How does a protein grip a surface where greasy and polar groups lie side by side? Covering nonpolar side chains frees them from water, but any polar group buried along with them needs a new partner. This site on an Imm1 family immunity protein from Xanthomonas poses that problem, with methionine, valines and aromatic rings set among threonine, asparagine and glutamates, mostly on strands.

The target sequence is: MQGNMIKAIEEVRQGAFAKSFDFDVESLDQCLDAVRRMNGGDRTLISFSVDGLSIMVGGGDGQYVVTMESDELIVNVVNSSASGDEFVEITVGGQACEYPDIYVVGLDQVEAALRHRIFNEEGQDVEYEVIPK

Our binder is a nanobody, which starts as: QVKLEESGGGLVQAGRSLRLSCAASEHISSIPIMGWFRQAPGKERESVAVIMGSQDSRSYADSVKGRFTISRDNAKKTLYLQMNSLKPEDTAVYYCAAKDSLLGPFDSWGQGTQVTVSS

Predicted starting complex, target first:
Amino acid sequence: MQGNMIKAIEEVRQGAFAKSFDFDVESLDQCLDAVRRMNGGDRTLISFSVDGLSIMVGGGDGQYVVTMESDELIVNVVNSSASGDEFVEITVGGQACEYPDIYVVGLDQVEAALRHRIFNEEGQDVEYEVIPK
Amino acid sequence: QVKLEESGGGLVQAGRSLRLSCAASEHISSIPIMGWFRQAPGKERESVAVIMGSQDSRSYADSVKGRFTISRDNAKKTLYLQMNSLKPEDTAVYYCAAKDSLLGPFDSWGQGTQVTVSS
Repeated sequence: MQGNMIKAIEEVRQGAFAKSFDFDVESLDQCLDAVRRMNGGDRTLISFSVDGLSIMVGGGDGQYVVTMESDELIVNVVNSSASGDEFVEITVGGQACEYPDIYVVGLDQVEAALRHRIFNEEGQDVEYEVIPK
Repeated sequence: QVKLEESGGGLVQAGRSLRLSCAASEHISSIPIMGWFRQAPGKERESVAVIMGSQDSRSYADSVKGRFTISRDNAKKTLYLQMNSLKPEDTAVYYCAAKDSLLGPFDSWGQGTQVTVSS
């Protein structure tokens, strides 16, 4: 899928109102530019879709939750450094929710997951929780 | 969507206990997040307890910590809420809910079961 268009959907909120913006991206840098716009406030959700794989990134401002879905699997990025005993409040799609700290990752882990899963390139190690559908 | 059915509600005196059950139509091992919510008359629906992930991480509303326990049995496809030391303020319709994505809303809901706590 190298060099092919990846469909991105970015949500921007204005109060209770949400707008979705669909656009194409071609590179990891373009994916990361979109993720960097996420601020944990009015920009808290982006998805990338390519060839049966859907990746959603929630949150922003240094704290992200990443989930991926195909026909057969749900795959969540895991923060292997987390204690597993704490919760972090993350706003996604206008809804504040407490997530176990094992699902809350930094931008470097988002980059590594996108590099690995969309662009099939090696990089920083990423831990996953894999759930069969 | 997973079909959810609650049971175990009823009228009880303050200080007593109830156990709510929620039967799921499918294996709940593929449902990363399940929870109990409640809605009292004239109030917004609120989260009571959530269980998530393969480690069954548990989160509780402050008003129920130490009194309520969420659990699930994946083999029986059942979510539970053990409610001890019930107070009149716990009176509400209790809903079982699930979501199949960490980032989506709870999108599967039961019909609700009434819990009424008398003083």

Every structure and binding effect here is inferred by computation, not observed in an experiment. Numbering runs sequentially along each chain and follows no antibody scheme. Each candidate is made from the template, the best design so far, and its mutations lie in the nanobody's binding loops, CDR1, CDR2 and CDR3.

Q: What happens with two mutations in CDR2, S to D at position 54 and R to E at position 58?

A: Predicted binding is much weaker. In the template, S54 hydrogen bonds to target E129, while R58 only grazes target F87. The candidate has no reliable placement to inspect, but both mutations make the loop more negative, and an aspartate beside E129 would plausibly be repelled.

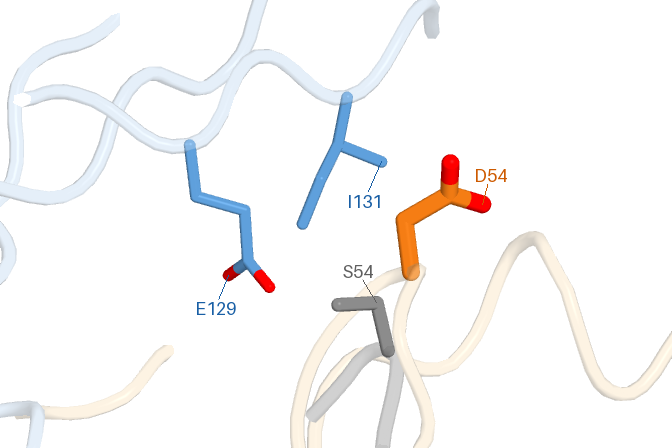
S to D at position 54 is shown near target E129 and I131, with the old side chain gray, the new one orange and target residues blue. Here and below, any dashes link polar atoms that lie close in one sampled model; the description keeps to bonds found in a majority of the models.

Q: Suppose we combine P to V at position 32 in CDR1, M to Y at position 52 and Q to G at position 55 in CDR2, and D to N at position 100 in CDR3?

A: Predicted binding is improved, and this candidate becomes the template. V32 rests against target I74 and I131, where proline hardly reaches I131. Y52 keeps methionine's contact with target P100, adds F87 and hydrogen bonds to the backbone of E98, a natural use of a ring tipped with a hydroxyl.

Binder positions 55 and 100 make little or no contact before or after. Elsewhere, binder S30 gains contact with target K133, and S54 loses a hydrogen bond to target E129. The added packing may explain the gain, though no mutation is tested alone.

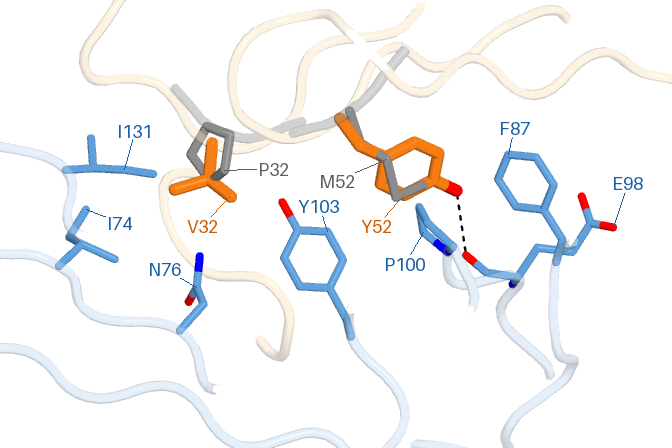
M to Y at position 52 and P to V at position 32 appear with target I74, F87, E98, P100 and I131.

Q: What about S to A at position 57 in CDR2, with L to F at position 103 in CDR3?

A: Predicted affinity falls. Binder L103 sits on a largely nonpolar patch of target strands, formed by M56, V57, G58, V65, T67 and V92. Phenylalanine adds target L45 and Y99 but leaves G58, while residue 57 shifts from target P100 to I102. Hydrogen bonds from binder Y52 and S59 to target E98 disappear, as does one from the binder's L102 backbone to target Y99. Those losses may outweigh the ring's longer reach.

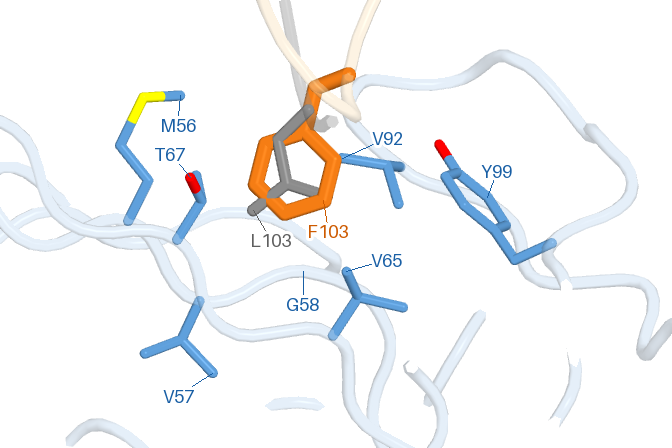
L to F at position 103 is drawn among target M56, V57, G58, V65, T67, V92 and Y99.

Q: How does a candidate fare with V to Q at position 32, Y to M at position 52 and, in CDR3, N to M at position 100 and L to N at position 102?

A: It is far less likely to bind, by the model, which cannot settle on a complex. In the template, L102 lies against target V65, N76 and Y103. Making it and binder V32 polar, while removing the Y52 ring, probably strips away too much nonpolar contact.

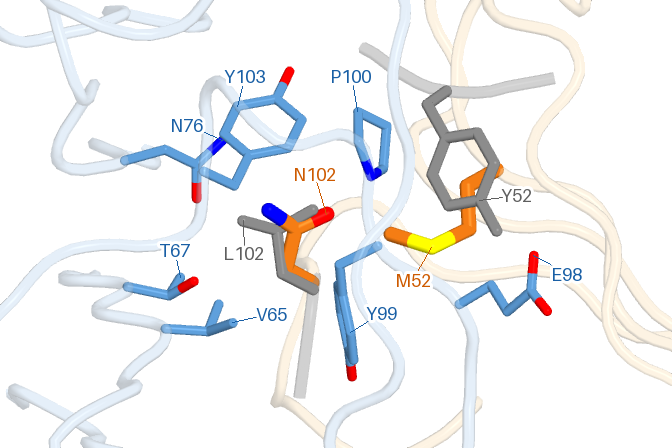
L to N at position 102 and Y to M at position 52 appear with target V65, N76, E98, P100 and Y103.

Q: And S to W at position 30 in CDR1, S to G at position 54, N to Y at position 100 and L to H at position 103?

A: The calculation strongly disfavors this candidate and gives no dependable structure. In the template, S30 leans on target K133, while S54 and N100 hardly engage. A polar histidine on leucine's greasy patch is a reasonable suspect, but the other mutations may contribute.

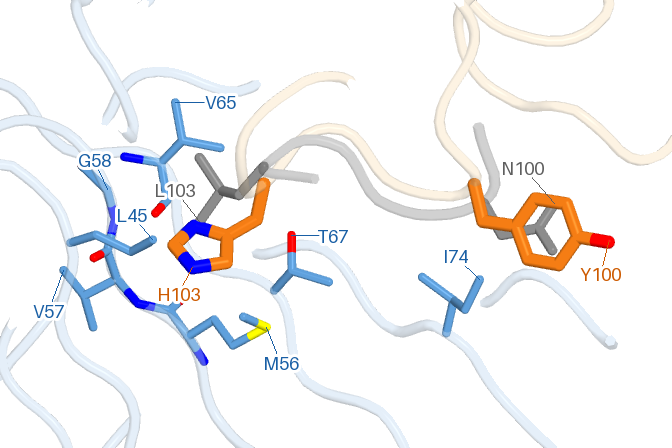
L to H at position 103 and N to Y at position 100 are shown with target M56, V65, T67 and I74.

Q: What follows from Y to Q at position 52 and S to D at position 59, both in CDR2?

A: Predicted affinity falls sharply. Glutamine gives up tyrosine's contacts with target F87, E98 and P100, turning to target I102 and Y103 and hydrogen bonding to the latter. D59 still touches target F87 but loses serine's hydrogen bond to E98, which a charged aspartate cannot donate. New contacts, including binder V50 on target F87, apparently do not compensate.

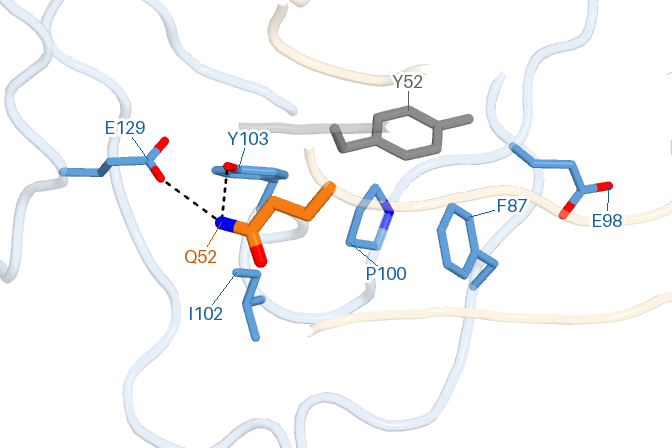
Y to Q at position 52 is drawn with target F87, E98, P100, I102 and Y103.

Q: What do you expect from Y to E at position 52 and N to E at position 100?

A: Predicted binding is reduced. E52 still meets target P100, but loses F87 and the bond to the E98 backbone, and brings its charge close to target E129. Binder residue 100 only brushes target I74 either way. Repulsion and the missing ring are likely costs, as is the lost backbone bond to target Y99.

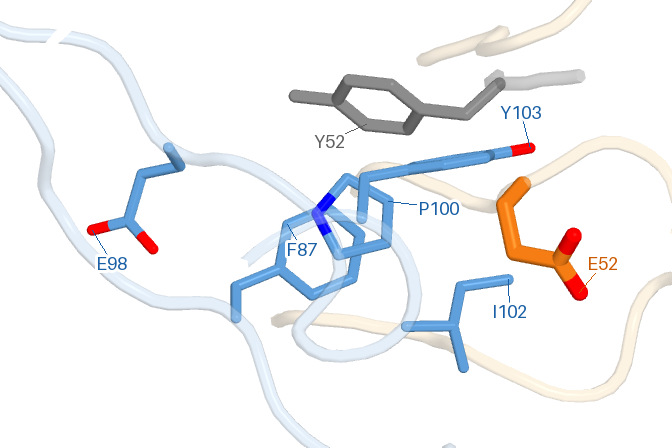
Y to E at position 52 appears beside target F87, E98 and P100.

Q: Suppose CDR3 takes L to T at position 102 and L to Y at position 103?

A: Predicted binding is far weaker, and no trustworthy arrangement emerges. Both leucines normally cover target V65 and its surroundings. Threonine offers less nonpolar surface, and tyrosine may push a hydroxyl into a place with no partner for it.

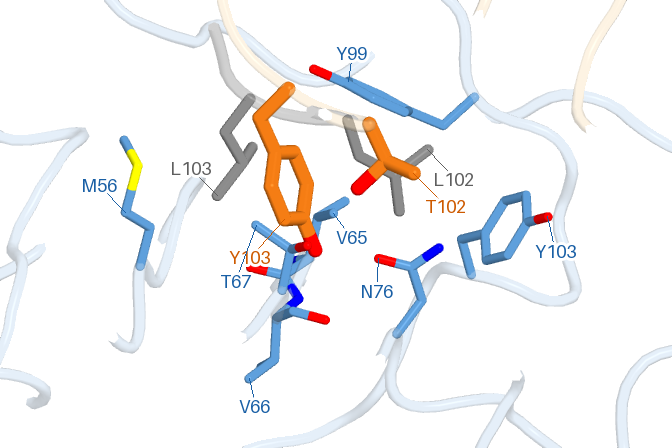
L to Y at position 103 and L to T at position 102 are laid onto the template's pose, near target M56, V65, T67, N76 and Y99.

Q: How about V to F at position 32 with L to F at position 103?

A: Predicted binding is essentially unchanged, so the template stays. F32 loses valine's hold on target I74 and I131. F103 again reaches target L45 and Y99, and the hydrogen bonds to E98 and Y99 again vanish, while binder S29 gains one to the backbone of target K133. The contacts do not readily explain why this comes out even.

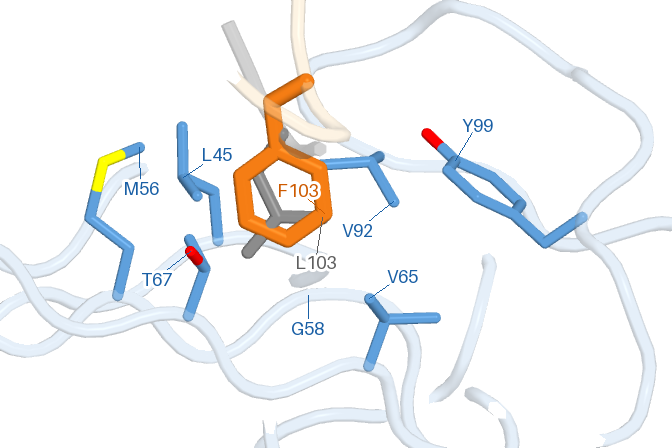
L to F at position 103 is shown among target L45, M56, V65, T67, V92 and Y99.

Q: What if we make V to P at position 32, Y to M at position 52, and L to F at both positions 102 and 103?

A: By the model, this candidate is much less likely to bind, and its placement is uncertain. It restores two starting residues that made fewer contacts, and enlarges both leucines facing target V65. Adjacent rings might crowd each other, but we cannot separate that from the reversions.

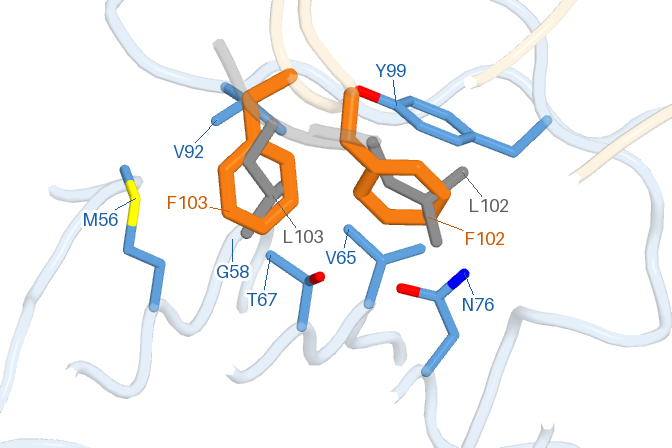
L to F at positions 102 and 103 is drawn with target M56, V65, T67, N76, V92 and Y99.

Q: Where do Y to H at position 52 and L to Y at position 103 take us?

A: Predicted binding is greatly reduced, with no convincing complex. Histidine may be too short to reproduce tyrosine's contacts with target F87, E98 and P100. Both candidates with tyrosine at binder position 103 fare badly, which suggests that the patch around target M56 tolerates its hydroxyl poorly.

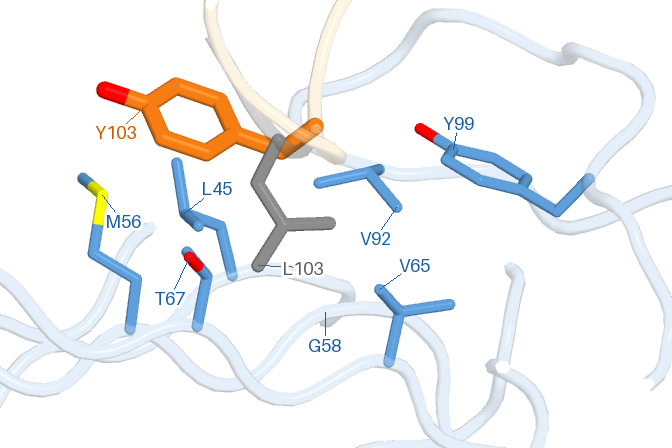
L to Y at position 103 appears among target L45, M56, V65, T67 and V92.

Q: What comes of S to N at position 101 and L to Q at position 102, both in CDR3?

A: The calculation disfavors the pair. Binder residue 101 merely trades a glancing contact with target T67 for one with M56. Q102 hydrogen bonds to target N76 and keeps its contacts with Y99 and Y103, but loses V65; binder S59 also loses its bond to target E98. A new hydrogen bond, which must compete with water, seems not to repay those losses.

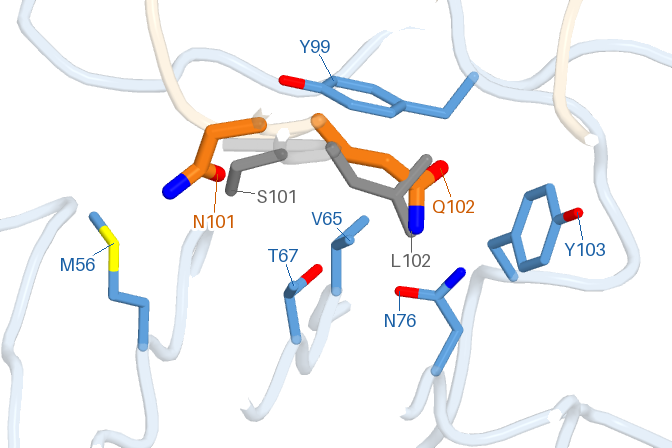
L to Q at position 102 and S to N at position 101 are shown with target M56, V65, T67, N76 and Y103.

Q: And S to A at position 54 with L to F at position 102?

A: Predicted affinity rises, and both mutations pass into the template. F102 retains leucine's contacts with target V65, N76 and Y103 and the backbone bond to Y99, while also pressing against target T67 and Y99. A broad ring plausibly suits this tyrosine-lined spot. A54 bonds through its backbone to target E129, which serine only skims, although binder S59 loses its bond to target E98. Either mutation, or both, could supply the gain.

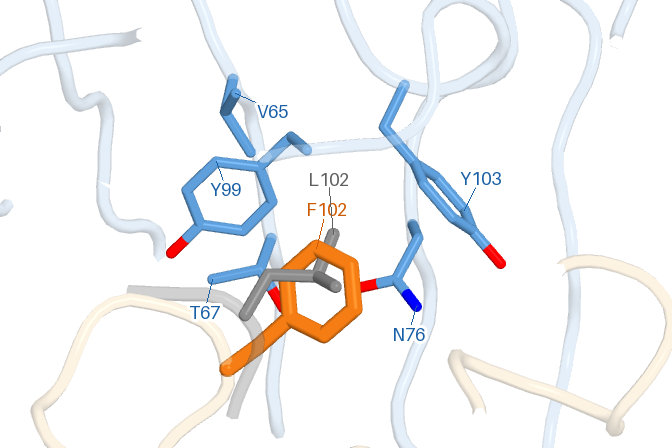
L to F at position 102 is drawn with target V65, T67, N76, Y99 and Y103.

Q: What happens with S to D at position 29 in CDR1, S to A at position 57, F to L at position 102 and L to F at position 103?

A: Predicted binding is much weaker. Binder residue 29 stays at the fringe near target I131, and residue 57 stays on target P100. L102 gives up target T67 and Y99, including the backbone bond, while F103 adds target L45 and Y99. The order of ring and leucine may matter, though the contacts hardly account for so large a drop.

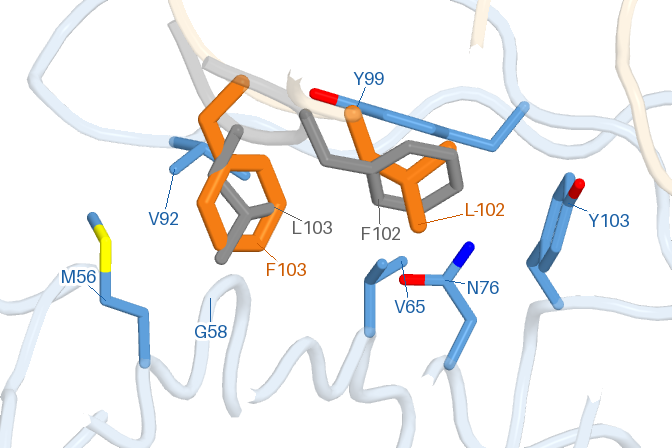
L to F at position 103 and F to L at position 102 appear with target M56, V65, N76, V92 and Y99.

Q: What about A to H at position 54 with F to N at position 102?

A: Predicted affinity falls steeply. H54 touches more than alanine does, reaching target I102 and hydrogen bonding to target Y103 and E129. N102 keeps the backbone bond to target Y99 and the contact with Y103, but no longer lies against V65, T67, N76 or Y99. Losing the ring's coverage probably outweighs whatever histidine adds.

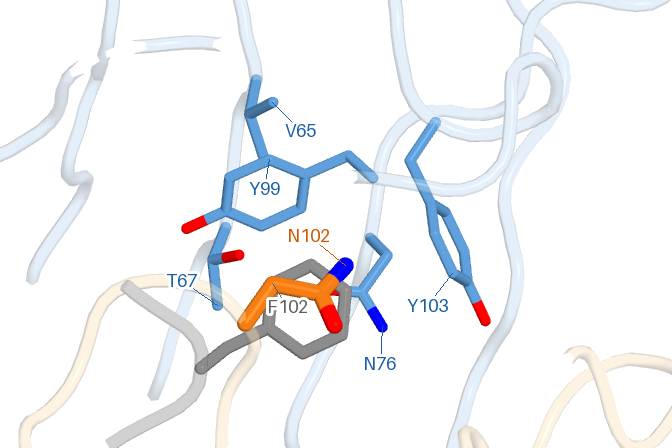
F to N at position 102 is shown beside target V65, T67, N76, Y99 and Y103.

The best design overall therefore carries V32, Y52, A54, G55, N100 and F102. Its predicted binding is far stronger than that of the starting nanobody, with moderate confidence in the modelled interface.

Its sequence is: QVKLEESGGGLVQAGRSLRLSCAASEHISSIVIMGWFRQAPGKERESVAVIYGAGDSRSYADSVKGRFTISRDNAKKTLYLQMNSLKPEDTAVYYCAAKNSFLGPFDSWGQGTQVTVSS

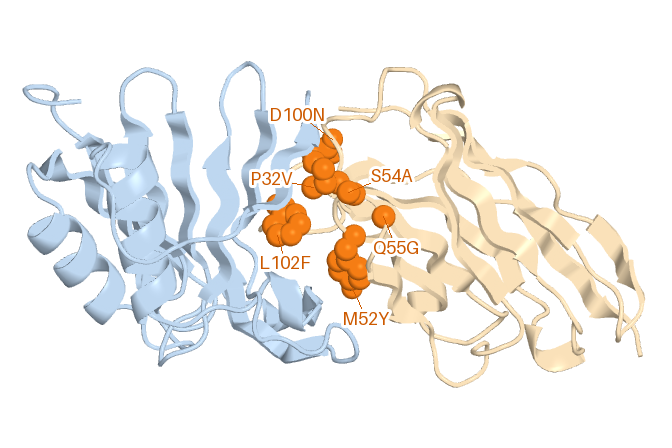
The whole final complex shows the target in pale blue and the binder in pale orange, with side chains that differ from the start as orange spheres.

So what does this target want? The predictions favor a nonpolar pair in CDR3: phenylalanine at position 102, against target V65, Y99 and Y103, and leucine at position 103, on the patch around target M56 and V92. In CDR2 they favor tyrosine at position 52, spanning target F87 and P100 and bonding to the E98 backbone. Small residues at binder positions 54, 57 and 59 lend support, as does valine at position 32 beside target I131.

They disfavor polar side chains at binder positions 102 and 103, and acidic ones in CDR2 near target E98 and E129. Phenylalanine at position 103 appears only in candidates that break even or do worse. Because the mutations always come in groups, each preference is an inference, but together the predictions favor covering the nonpolar surface while preserving the backbone hydrogen bonds around it.